Tuning a minibinder against a bacterial SnoaL-like protein

The starting design is an 86-residue minibinder with three helices. It lies against its target, a bacterial SnoaL-like domain-containing protein, along a surface loop and the C-terminal helix.

Target: MSADAPTPDGRPDTRDQRQPGTAIDVVHNFWAEVWQAPHNVDAIDELVTEDFVIISGGTEIHGRAAFKEWVRAFHGAITDIHLEPVDTFQNADGSRVASRWVLTGTNNGFAGTEPDGQQVRMTGTAVWHVLPDGRLTHNYVERNALELLRQLTS

Starting design: GLEGLTPEQRRELEEVAAEMLRAAAEHPVGGPRFRPQAIAPQERFLRRARRAARSPADARRARRALKEVVRDVLEGLYERGYFAGF

Modelled complex:
């Protein structure tokens, strides 16, 4: 039952219908667009805030434009990327989403290694900050970069 | 193993390592500028090694030595926190 009855002066209730889906759905959509085929990097413009920040491995990348450039470089270095979520959950109001995931792909010279086409696998976790309108503001990522390095240098 | 490499090839591999370390000091390892700068000196080394090779075994030896040097550089960069996030 809606709590948004019209005001006494007859004006319609303008509370909008821009409720995001569940916060988990927002993050799944991000992975589907960016880290799974077809790897649509331009979708980032609609998914994250202009001042978006990703924090990972002691590095902060500030701003949506810089983030897009970094994503493009990563797609060039590891092709056919697929990030598969293993566990995903959110807090009560959906402002935070946490995940465990597995990333797979094909080496094309990541980190200056030979572009040898080997299949690679890396596990990680992420905590996302989600606005009420569904846009993402922060992604705190921890990943097992050592497992990737060992594959690439074996 | 650097066994079987000429003294010139050993010096060239030291220069490859130095160039990769310089690239990492200037650019994040996972970022757009590191990969091409890290790859360029390796390609120069391999081109020189192919021209100098007197047998296919010479070329294979040089490639294996390069792979070991690159491995050592990347492991050192990892230990120092240079691998950018994903």
């Amino acid at each position: 039952m809606s709590a948004d009855a019209p005001t006494p002066d007859g004006r319609p209730d303008t509370r909008d219908q821009r409720q995001p889906g569940t916060a988990i759905d927002v993050v799944h959509n991000f992975w589907a667009e960016v880290w799974q085929a077809p790897h649509n990097v331009d979708a980032i413009d609609e998914l994250v805030t202009e001042d978006f920040v990703i924090i990972s491995g002691g590095t902060e990348i500030h701003g949506r434009a810089a983030f897009k450039e970094w994503v493009r470089a990563f797609h060039g270095a590891i092709t056919d990327i697929h990030l598969e979520p293993v566990d995903t959950f959110q807090n009560a109001d959906g402002s935070r989403v946490a995940s465990r995931w597995v990333l797979t792909g094909t080496n094309n010279g990541f980190a200056g290694t030979e572009p040898d086409g080997q299949q690679v696998r890396m596990t990680g976790t992420a905590v996302w900050h989600v606005l009420p309108d569904g846009r993402l503001t922060h992604n705190y990522v921890e990943r097992n970069a050592l497992e990737l390095l060992r594959q690439l240098t074996s | 193993g650097l066994e079987g490499l000429t003294p010139e090839q050993r010096r060239e591999l030291e220069e490859v390592a130095a160039e990769m370390l310089r690239a990492a000091a200037e650019h994040p390892v996972g970022g757009p500028r590191f990969r091409p700068q890290a790859i360029a000196p390796q390609e120069r080394f391999l081109r020189r090694a192919r021209r100098a090779a007197r047998s296919p075994a010479d070329a294979r030896r040089a490639r294996r030595a390069l792979k070991e040097v690159v491995r050592d550089v990347l492991e050192g960069l990892y230990e120092r926190g240079y691998f950018a996030g994903f």

From the binder's third helix, Leu74 and Tyr78 meet a nonpolar patch around target Leu149, while Arg63 forms a salt bridge with target Glu114. Binder Val29, Phe34, Ile39 and Gln42 line the target loop at Ala111 and Gly112. The binder's last residue, Phe86, nestles among target Phe74, Phe110, Met122 and Arg143.

All structures and binding effects here are predictions, not measurements, and may be mistaken. Each step makes a swap in the working design, the best version so far.

Step 1. What does Y78H do in the third helix? Result: the modelled interaction gets weaker. Tyrosine spans target Leu146 and Leu149, but histidine reaches only Leu146, and binder Phe86 also loses some packing. The smaller, more polar ring is probably a poorer cover for these leucines, and Tyr78 stays.

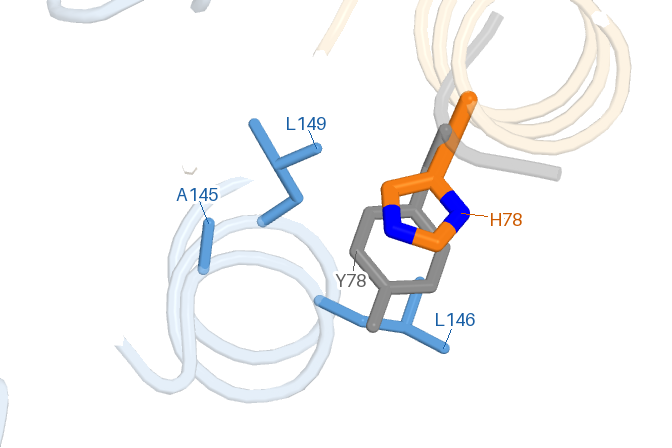
Y78H beside target Ala145, Leu146 and Leu149, with the old side chain in gray, the new one in orange and target residues in blue. Dashes in these pictures mark polar contacts in a single prediction; the description keeps to bonds found in a majority of the models.

Step 2. How does I39V fare in the second helix? Result: the modelled interaction becomes much weaker. Both side chains rest on target Gly112, and valine is only one carbon smaller, so the contacts do not explain so large a drop. Ile39 is retained.

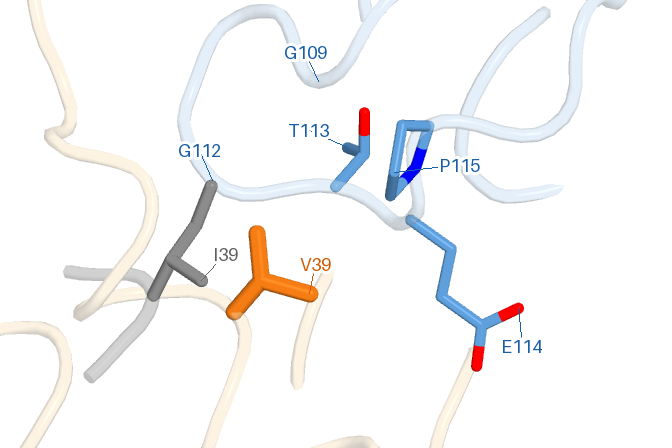
I39V against the target loop, including Gly112, Thr113 and Pro115.

Step 3. What happens with F86L at the binder's C-terminus? Result: the modelled interaction is about unchanged. Leucine keeps target Phe110 but gives up Phe74, Met122, Arg143 and a backbone hydrogen bond to Ser56. New contacts elsewhere, including a hydrogen bond from binder Arg71 to the backbone of target Thr153, may compensate. The swap is not adopted.

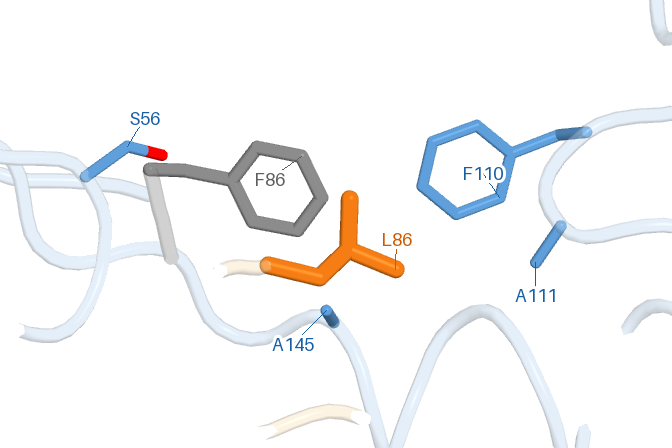
F86L near target Ser56, Phe110, Ala111 and Ala145, with the old binder overlaid on the new pose.

Step 4. What about R63P in the third helix? Result: a much weaker modelled interaction. Arginine pairs with target Glu114, whereas the proline variant cannot be placed reliably on the target. Proline removes the charge and tends to disrupt helices, and either effect could be responsible. Arg63 remains.

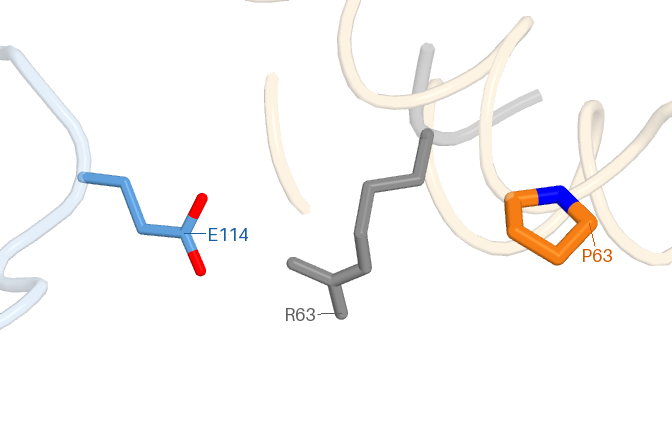
R63P and target Glu114, with the variant laid onto the earlier pose.

Step 5. Does A25E in the first helix make a difference? Result: the modelled interaction gets stronger. Neither alanine nor glutamate touches the target consistently, so no direct contact accounts for the gain. A25E enters the working design. In this design's model, binder Val29 meets target Trp70 and Phe110, and binder Pro32 rests on target Ile61.

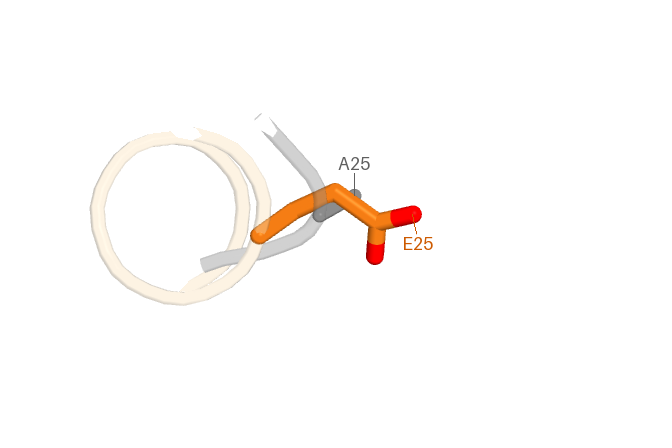
A25E, with no target residue near enough to be drawn.

Step 6. What follows from P36V in the second helix? Result: the modelled interaction weakens. Proline sits against target Ala73 and Gly76, while valine finds no lasting partner. The binder shifts, and its Val29 and Pro32 leave their previous partners. Proline's rigid ring may help set the local backbone shape, and it is kept.

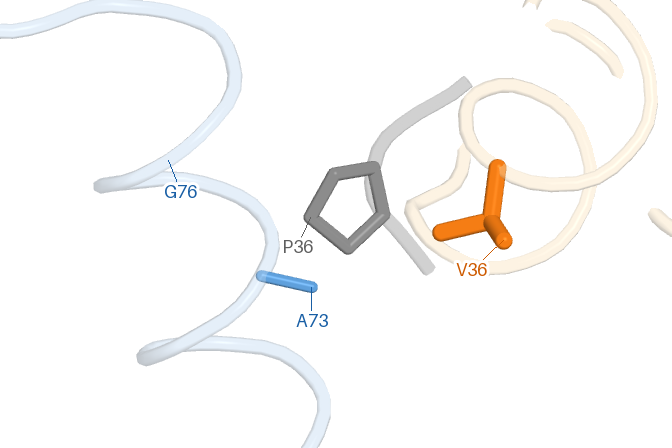
P36V near target Ala73 and Gly76.

Step 7. How does the third helix take L74V? Result: the modelled interaction holds about steady. Valine loses target Ala111 but still meets Leu149 and Thr153. Binder Phe83 picks up target Ala111, which may make up for the shorter side chain. The working design keeps Leu74.

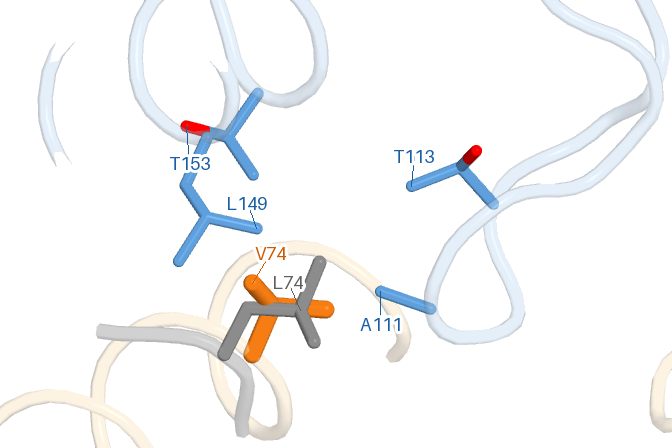
L74V among target Ala111, Thr113, Leu149 and Thr153.

Step 8. What is the effect of Q37V in the second helix? Result: the modelled interaction gets far weaker. Glutamine only grazes target Gly109 and Gly112, whereas valine presses on Ala111 and Gly112. Meanwhile, binder Val29 loses its backbone hydrogen bond to target Trp70, and binder Pro32 and Val70 lose packing. The closer local fit may come at the expense of the wider one, so Gln37 stays.

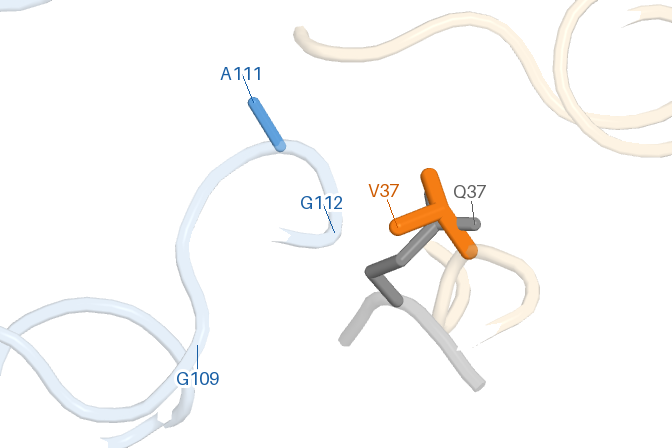
Q37V beside target Gly109, Ala111 and Gly112.

Step 9. What does F86N do at the end of the tail? Result: it leaves the modelled interaction much weaker. In the working design, phenylalanine touches target Phe74, Phe110, Met122, Arg143 and Ala145. Asparagine holds none of them steadily, and the binder moves. A small polar amide seems ill suited to this largely nonpolar pocket, and the swap is dropped.

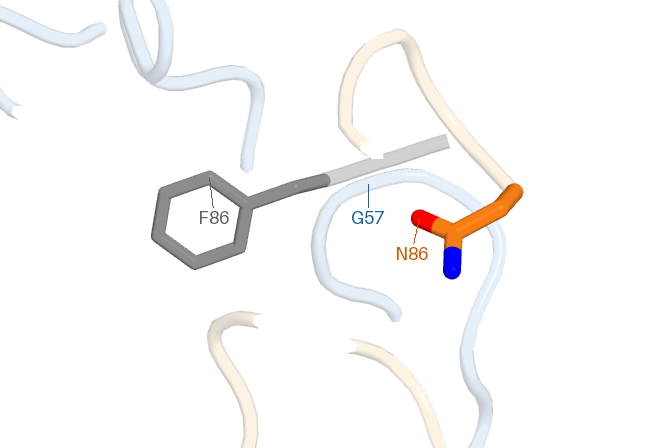
F86N near target Gly57, with the old binder overlaid on the new pose.

Step 10. And G85F, one position earlier? Result: the modelled interaction is far weaker. Glycine brushes target Ser56, Gly57 and Thr59. Phenylalanine settles against target Ile54, Ile61 and Trp70 and adds a backbone hydrogen bond to Arg143. However, binder Val29, Pro32 and Phe34 lose contacts with target Trp70 or Ile61, suggesting that the new ring competes with the binder's own loop. Gly85 is retained.

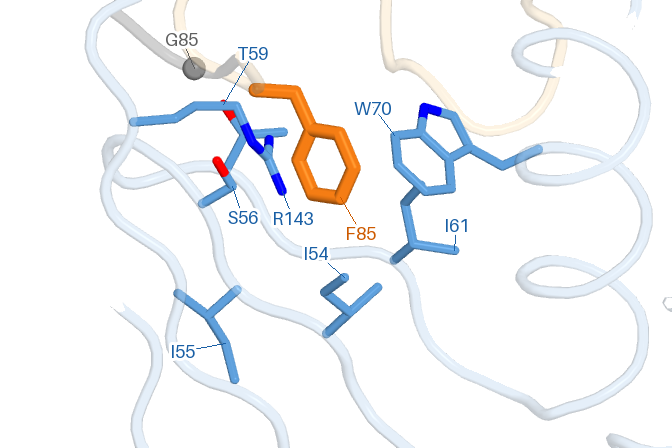
G85F among target residues including Ile54, Ile61, Trp70 and Arg143.

Step 11. How does F34L play out in the loop after the first helix? Result: the modelled interaction weakens sharply. Phenylalanine lies against target Trp70, Ala73 and Phe74, while leucine ends up on Ala111 and Gly112 as the binder repositions. A flat ring probably fits that aromatic surface better than a branched chain does. Phe34 stays.

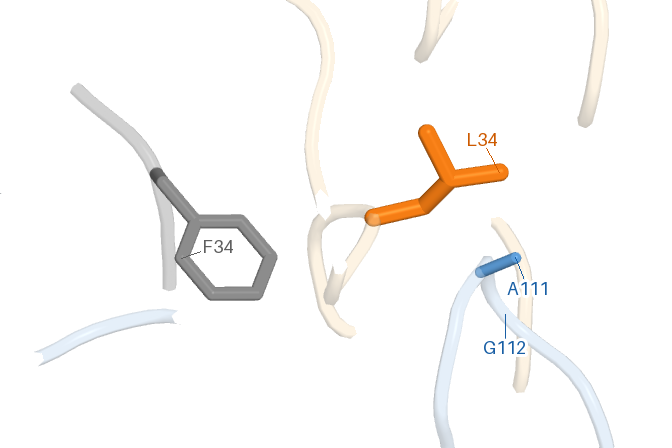
F34L near target Ala111 and Gly112, with the old binder overlaid on the new pose.

Step 12. What comes of G30T in the same loop? Result: a weaker modelled interaction. Glycine skims target Thr59, Ile61 and Trp70. In the altered pose, threonine takes over target Phe110 from binder Val29, which moves to target Ala111. The loop may depend on glycine's backbone freedom, and the swap is set aside.

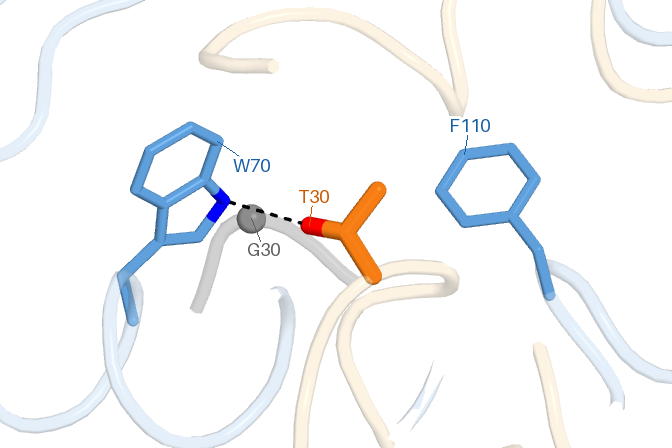
G30T near target Trp70 and Phe110, with the old binder overlaid on the new pose.

Step 13. What happens with E43L in the second helix? Result: the modelled interaction grows stronger. Glutamate has no stable target partner, and leucine makes only glancing contact with target Glu114. Removing a negative charge near that acidic residue may help, though the pose changes too. Binder Val29 and Phe34 now meet target Ala111, and binder Pro32 meets target Glu69. Val29 and Pro32 give up the same contacts they lost in several unfavorable steps, so those losses alone cannot explain the earlier drops. E43L joins A25E in the working design.

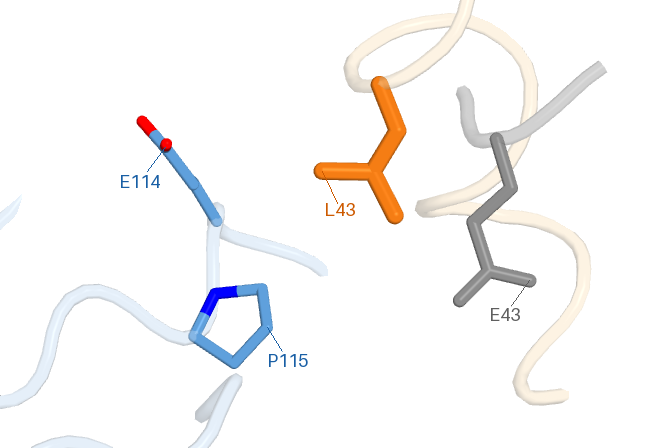
E43L beside target Glu114 and Pro115.

Step 14. How does I39V behave in this new setting? Result: the modelled interaction again gets much weaker. Isoleucine now rests on target Thr113 and Pro115, and valine trades Thr113 for Gly112. Binder Pro32, Tyr78 and Ala84 also lose contacts. A large drop in both backgrounds suggests that isoleucine's exact shape matters, perhaps along with its better tolerance of helices. Ile39 remains.

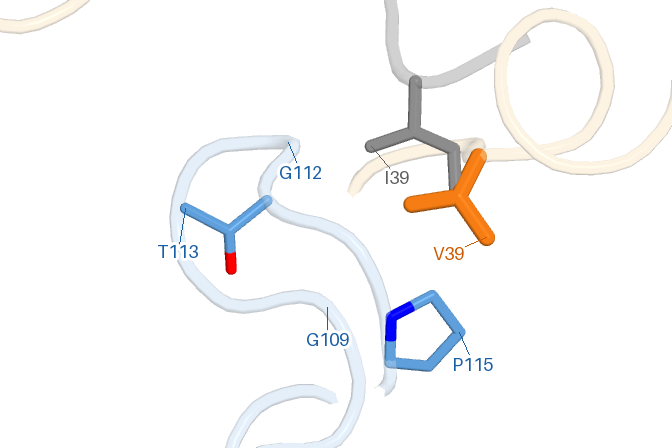
I39V alongside target Gly109, Gly112, Thr113 and Pro115.

Step 15. What does F86L do in the tail of the current working design? Result: this time the modelled interaction is far weaker. Phenylalanine lies against target Trp70, Phe74, Phe110 and Arg143. Of those aromatic partners, leucine keeps only Phe110, although it gains target Ala145 and backbone hydrogen bonds to Ser56 and Arg143. The same swap is neutral in step 3, so the ring's value appears to depend on how the rest of the binder sits. Phe86 is kept.

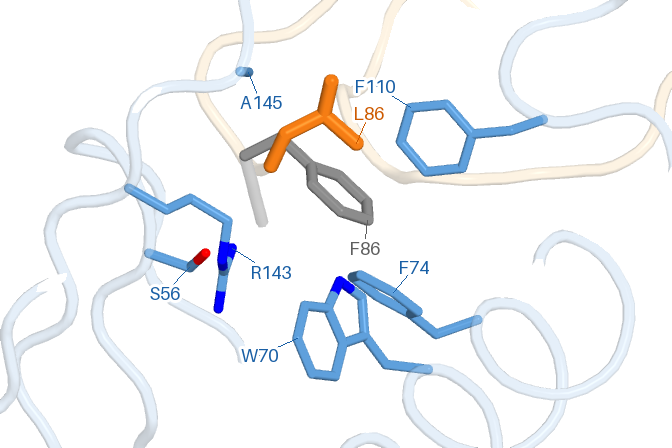
F86L among target residues including Trp70, Phe74, Phe110 and Arg143.

Step 16. What is the effect of F34Y in the loop before the second helix? Result: the modelled interaction becomes much weaker. Phenylalanine rests on target Ala111, but the tyrosine variant yields no trustworthy arrangement of the complex. The added hydroxyl may be hard to accommodate, though without a pose that is a guess. Phe34 stays.

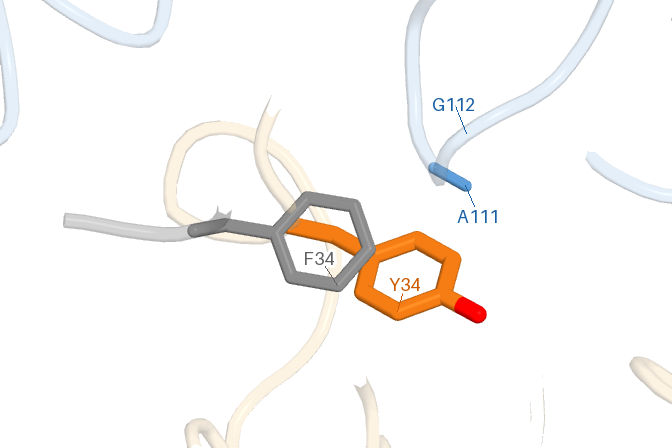
F34Y near target Ala111 and Gly112.

The best design overall is A25E/E43L. Its modelled interaction is much stronger than the starting design's, and its interface is predicted with confidence.

Final design: GLEGLTPEQRRELEEVAAEMLRAAEEHPVGGPRFRPQAIAPQLRFLRRARRAARSPADARRARRALKEVVRDVLEGLYERGYFAGF

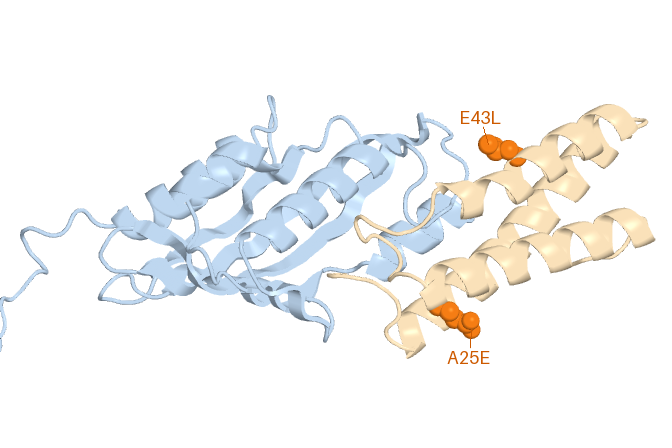
The final complex, with the target in pale blue, the binder in pale orange and the A25E/E43L side chains as orange spheres.

What does this target want from a binder? The predictions favor nonpolar cover for its C-terminal helix around Leu146 and Leu149, supplied by binder Tyr78, Phe83 and Leu74, with valine tolerated at 74. Along the target loop from Ala111 to Asp116, they favor phenylalanine at binder position 34, isoleucine at 39 and arginine at 63, the last paired with target Glu114. In the final model, binder Lys67 and Glu75 add salt bridges to target Asp116 and Arg150, respectively, though neither is tested by a swap. The binder's tail does best with a small Gly85 followed by Phe86, whose ring reaches target Trp70, Phe74 and Phe110.

The predicted gains come from glutamate at binder position 25 and leucine at 43, both outside the main contacts. The models argue against replacing binder Gly30, Pro36 or Gln37 with the branched residues tried, putting proline at 63, shortening Ile39, or making positions 34, 78 and 86 more polar. They favor preserving the overall fit over adding local packing, as at 37 and 85, that costs contacts elsewhere.